The target is a thioredoxin domain-containing protein from Pseudomonas, possibly a single domain of it.

Target sequence: MGLINTVIDDADAYRRALQTPRTVFMLFVSPQCPACGAAKPLFSKVASRYRRQAALYVLDTSQTPRHPEVTGTPTLLILKNGRLLEKLKGFGPWETQEQTLKKTFERHTRGVPTKRARPR

Starting nanobody (the binder), numbered sequentially along the chain: QVKLEESGGGLVQAGGSLRLSCAASGRNFIDYSFGWFRQTPGKERELVAAIGARSGKTHYADSVKGRFTISRDNAKSTVYLQMNSLKPEDTAVYYCAAQGPGVIDAYWGPGTQVTVSS

Folding the sequences together gives this model.
């Protein structure tokens, strides 16, 4: 079982990807993208810790229908209930990209239950 | 604009050490973050180590933590990668890359081959 989906090949697949109550993280990459060499493995590493709290995608723009919010790679889209919550064009300086990703995931998964909430 | 050239690659026995150098020419070396990437045939380039502009903050891929050390010498406009306890799986072409403030893309050197024999 893969932790991260790598295929959205039509508009219905995009619609289905957003039919989840979980926050959706979509990283767009391309074959001619050297910066993706830092971003893609790091995203996969950090994202794997959130598989229960988020729907995760790594999508190749050459094999994926165009998304109107994606004008370059790497681009991370964060969506919930069909609404774009945040867009990151790259993750900044290489030395801080892991921290940036961790903070981004924490920001968009805070308060998302991994177990039943306790009244108090 | 910055131009990068790597040196120090070569053949080394497993368990050995090499030090790679990346000479940078161009303006404002101190304002660039630098990274060492590596690539084996048929695979994408991967970040191995990075060092930040001014602060010198470092980052390492999990596969090299504790074995590799990135450093920079601002006076010589040079970035280094000290590679210790080398393994055959470290065999790759190693590229130096520079990333300026707000730059979407990076400037790349031509690469230097590192081969670790068992």

Every structure and binding outcome here is a computed prediction, with no measured affinity behind it.

## Variant 1

Q: With the starting design as the reference, what does A97→K do in the binder's CDR3?

A: It is predicted to diminish binding sharply. A97 packs against target W94, while the lysine variant yields no reliable pose. A long, charged side chain probably cannot fit where a methyl group meets the tryptophan ring.

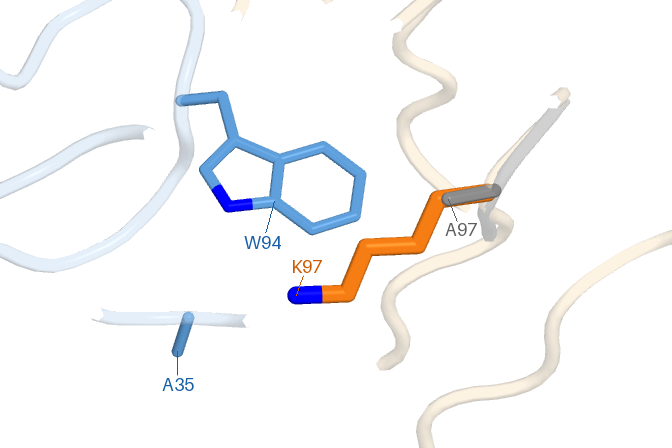
A97→K laid onto the reference pose near target A35 and W94, with the old side chain gray, the new one orange and target residues blue. In every panel, a dashed line is a polar contact in that particular model; the text follows the consensus of the predictions, so the two can differ.

## Variant 2

Q: How does A98→V, next along CDR3, fare?

A: It is predicted to be harmless. Alanine and valine both merely graze target W94. Elsewhere, binder Q99 and V103 pick up packing around target G92 and P93, and binder K57 loses its hydrogen bond to target Q99, with no net benefit.

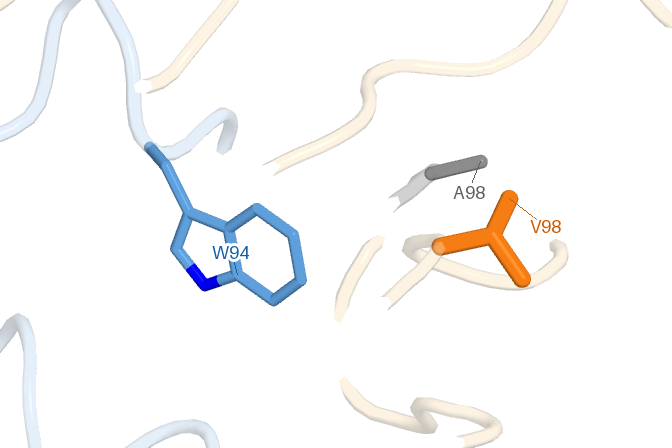
A98→V beside target W94.

## Variant 3

Q: What follows from Q99→R in CDR3?

A: The variant is predicted to bind more weakly. The glutamine packs on target W94 and hydrogen-bonds to its backbone. Arginine keeps the packing but bonds to the backbone of target G92 instead, and binder S33 loses its hydrogen bond to target E95. Glutamine's shorter amide seems the better match for this loop.

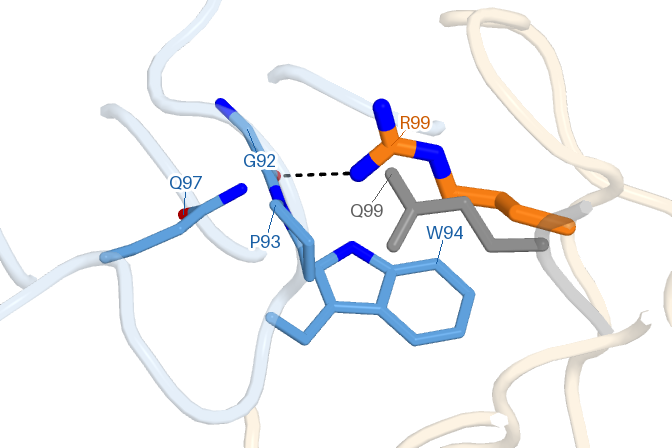
Q99→R with target G92, P93, W94 and Q97.

## Variant 4

Q: What about G52→L + A98→L, in CDR2 and CDR3?

A: The pair is predicted to be harmful. L52 packs against target E95, which glycine only brushed, while L98 stays marginal to target W94. The pose shifts, making some new contacts but losing the bond from binder S33 to target E95 and the salt bridge from binder E44 to target K40. Added bulk may displace the binder, though neither leucine can be blamed individually.

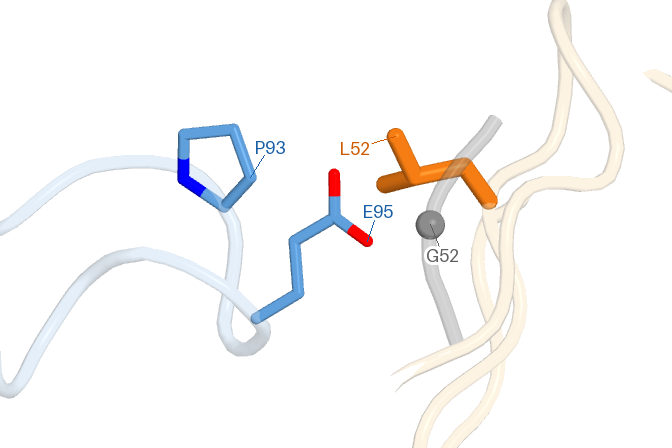
G52→L near target P93 and E95.

## Variant 5

Q: Does V103→S in CDR3 matter?

A: Predicted binding is essentially unchanged. Neither valine nor serine holds a steady target contact in this design, so the switch to a polar side chain probably has little to disturb.

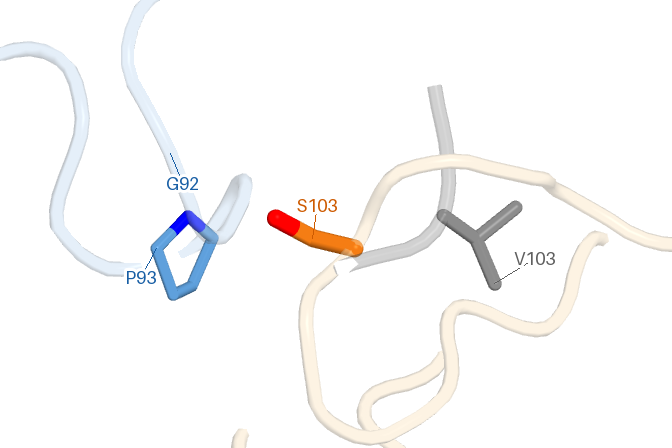
V103→S near target G92 and P93.

## Variant 6

Q: What is the effect of I51→V in CDR2?

A: This mutation is predicted to be harmless. Both residues sit at the very edge of contact with target E95, and removing one carbon leaves the interface as it was.

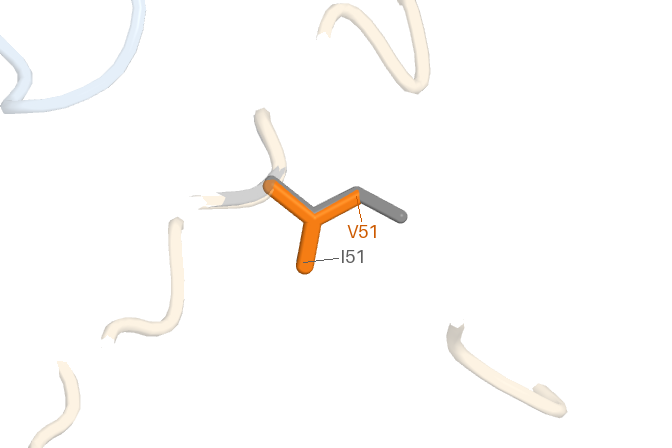
I51→V, with no target residue near enough to draw.

## Variant 7

Q: How does the binder respond to T58→K in CDR2?

A: It is predicted to bind about as well as the reference. Neither side chain settles against the target, so the new charge has no partner there. Neighbouring K57 loses its hydrogen bond to target Q99, which again appears dispensable.

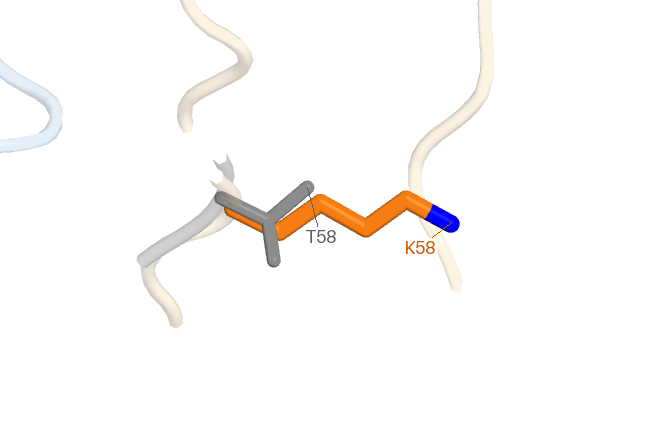
T58→K, with no target residue within drawing range.

## Variant 8

Q: What does A106→Y do in CDR3?

A: It is predicted to be neutral. Alanine packs on target W94, and tyrosine reaches target A35 as well. Binder Q99 and V103 also gain packing along target G92 and P93. There is evidently room for a ring, but these extra contacts bring no advantage.

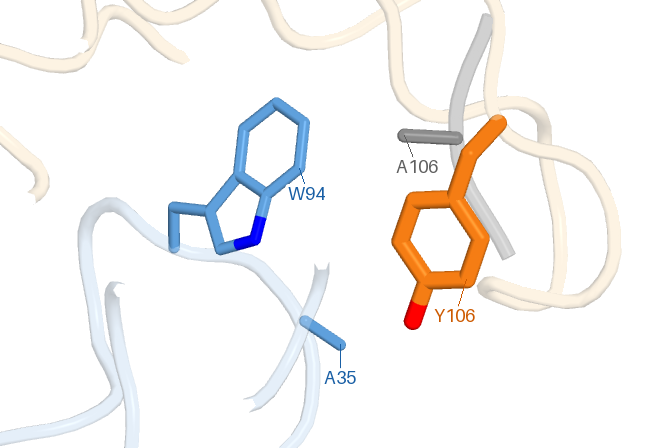
A106→Y against target A35 and W94.

## Variant 9

Q: Where does F34→Y in CDR1 leave the design?

A: Predicted binding stays about level. Either ring makes only glancing contact with target W94, and the added hydroxyl finds no target partner. The changes elsewhere, with binder V103 gaining packing and K57 losing its bond, echo those of variant 2.

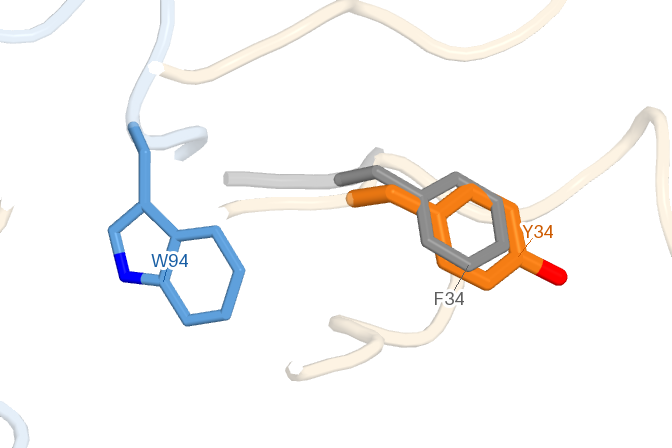
F34→Y near target W94.

## Variant 10

Q: What happens with G35→L, also in CDR1?

A: The mutation is predicted to be very harmful. G35 lies just within reach of target W94, and with leucine no dependable pose emerges. Having no side chain, glycine probably leaves space that the tryptophan needs, so even a lightly touching position can be constrained.

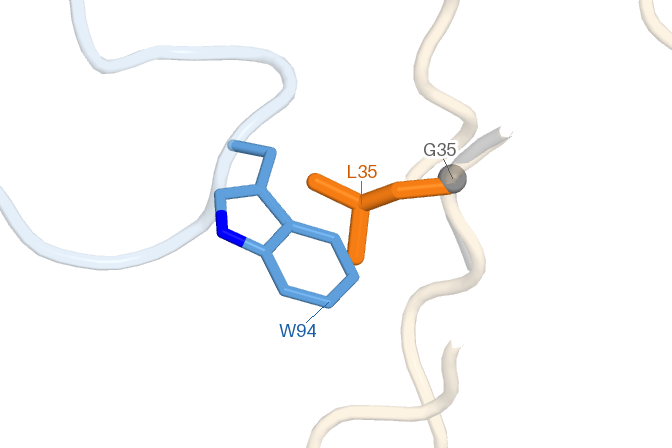
G35→L laid onto the reference pose beside target W94.

## Variant 11

Q: How does A106→V in CDR3 compare?

A: It is predicted to boost binding, and it becomes the reference. Where alanine meets only target W94, valine packs against target P34, A35 and W94. Its compact, branched shape may suit this nonpolar patch better than tyrosine, which does not pack on P34.

Binder Q99 and V103 gain packing on target P93 and G92, respectively. Binder E44 trades its salt bridge with target K40 for contact with target P41, and binder L47 and K57 each lose a contact, yet the balance is favorable.

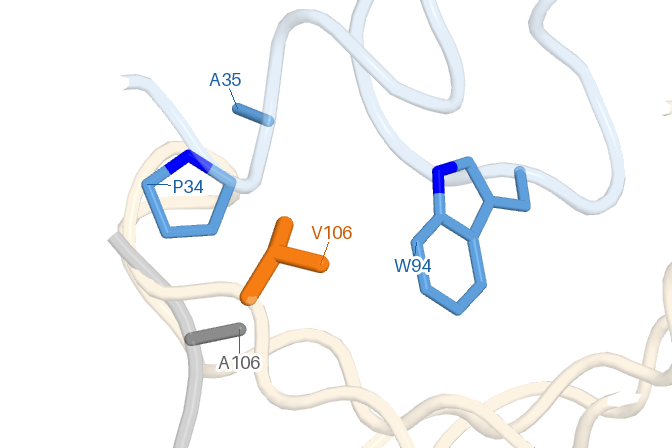
A106→V against target P34, A35 and W94.

## Variant 12

Q: On the reference carrying V106, what do A53→P + Q99→F do in CDR2 and CDR3?

A: Together they are predicted to diminish binding severely. In the reference, A53 hardly meets target E95, while binder Q99 hydrogen-bonds to the backbone of target G92 and W94 and packs on P93 and W94. The variant has no trustworthy pose. Proline restricts the backbone and phenylalanine removes an amide, but this pair cannot separate the two effects.

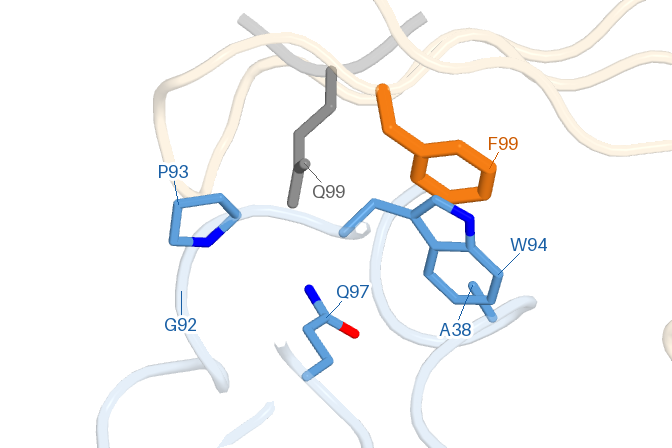
Q99→F among target A38, G92, P93, W94 and Q97.

## Variant 13

Q: And what does Q99→F do alone?

A: The variant is predicted to bind far more weakly, again without a reliable pose. This mutation is enough to account for the previous result, leaving the effect of A53→P unknown. A phenyl ring cannot make glutamine's hydrogen bonds to the target backbone. Since arginine also does worse, the site seems to need both the size and the bonding geometry of the amide.

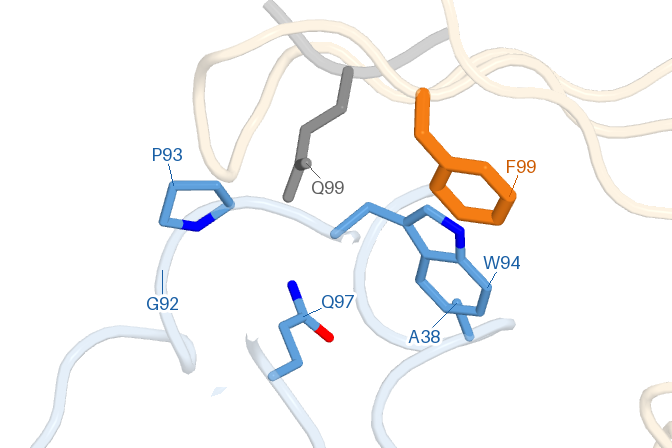
Q99→F as a single mutation, with target A38, G92, P93, W94 and Q97.

## Variant 14

Q: What comes of F34→P in CDR1?

A: It is predicted to be helpful and joins V106 in the reference. Proline only skims target W94, just as phenylalanine does, so the contacts do not explain the gain. One possibility is that proline favors a useful backbone shape, which the earlier switch to tyrosine would not do.

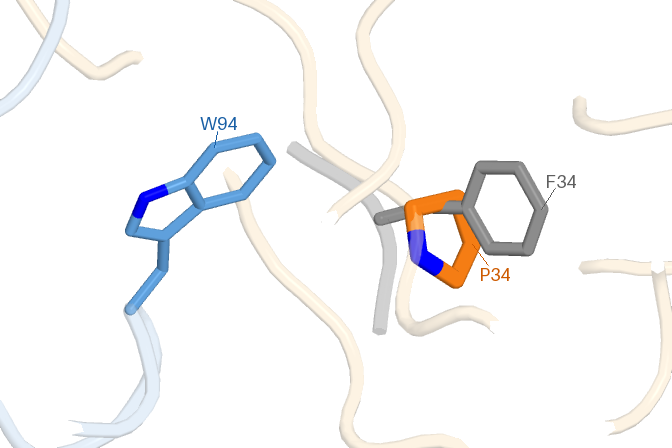
Binder F34→P near target W94.

## Variant 15

Q: How do I51→L + I104→L, in CDR2 and CDR3, perform?

A: The variant is predicted to bind more tightly, and both mutations pass into the reference. I104 only grazes target A35 and K89, whereas L104 packs against target P74 and K89. L51 gives up a faint contact with target E95, while nearby binder S55 gains a hydrogen bond to it.

Leucine branches farther from the backbone than isoleucine, which may help L104 reach the proline ring and the lysine's hydrocarbon stem. Neither mutation is tested alone, so the credit stays with the pair.

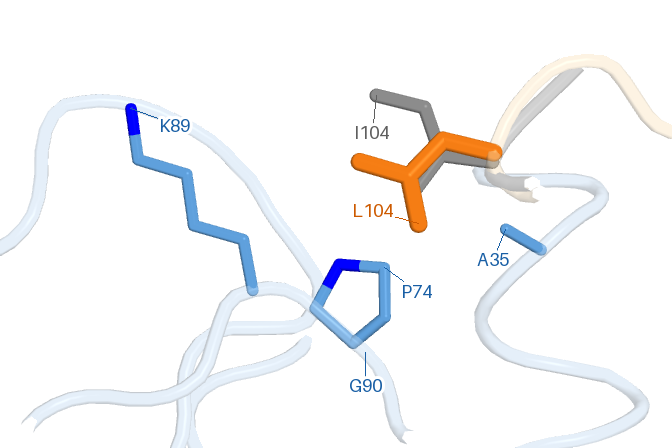
I104→L with target A35, P74, K89 and G90.

## Variant 16

Q: What is the result of V103→S + V106→A in CDR3?

A: This pair is predicted to be strongly harmful, so the reference stands. V103 now packs on target G92 and P93, but serine keeps only G92. Alanine at 106 retains target W94 and lets go of P34 and A35. Binder L104 also loses target P74, and binder S55 loses its bond to target E95.

The salt bridge between binder E44 and target K40 returns, as does packing by binder L47, without rescuing the design. V103→S was harmless when that position had no steady contact, but its share of this loss is unknown.

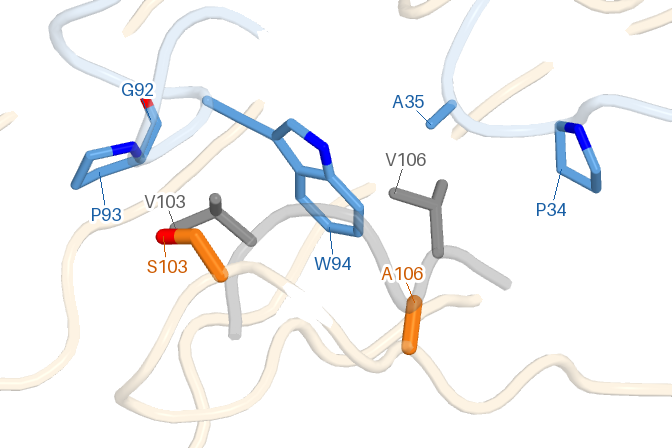
V103→S + V106→A with target P34, A35, G92, P93 and W94.

## What this target wants

The best design is variant 15, which carries F34→P + I51→L + I104→L + A106→V. It is predicted to bind far more tightly than the start, with a confidently modelled interface.

Final sequence: QVKLEESGGGLVQAGGSLRLSCAASGRNFIDYSPGWFRQTPGKERELVAALGARSGKTHYADSVKGRFTISRDNAKSTVYLQMNSLKPEDTAVYYCAAQGPGVLDVYWGPGTQVTVSS

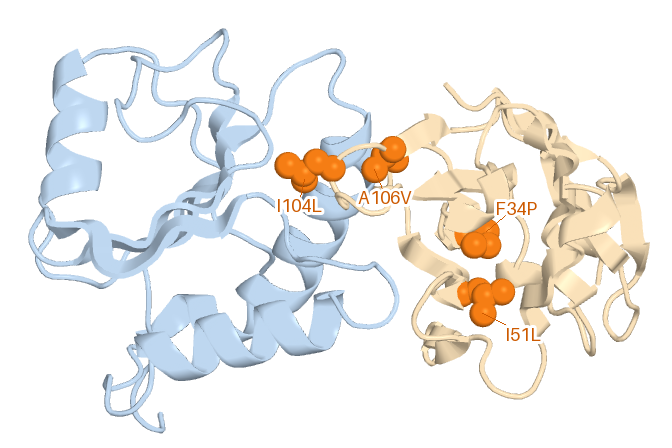
The final complex, with the target pale blue, the binder pale orange and side chains that differ from the start as orange spheres.

The predictions favor a binder built around target W94, which meets binder F37, A50, A97, Q99 and V106. They favor keeping binder G35 and A97 small, and keeping glutamine at 99 to hydrogen-bond with the backbone of target G92 and W94.

Along CDR3, they favor medium-sized nonpolar side chains: V103 on target G92 and P93, L104 on target P74 and K89, and V106 on target P34, A35 and W94. Binder W108 adds packing and a backbone hydrogen bond at target P34, while binder S55 and H59 engage target E95. Proline at binder position 34 is favored for reasons the contacts do not reveal.

The changes to avoid are leucine at binder position 35, lysine at 97, arginine or phenylalanine at 99, paired leucines at 52 and 98, and shrinking 103 and 106 together. In these models, close packing around the target's tryptophan loop appears to matter more than preserving the salt bridge to target K40.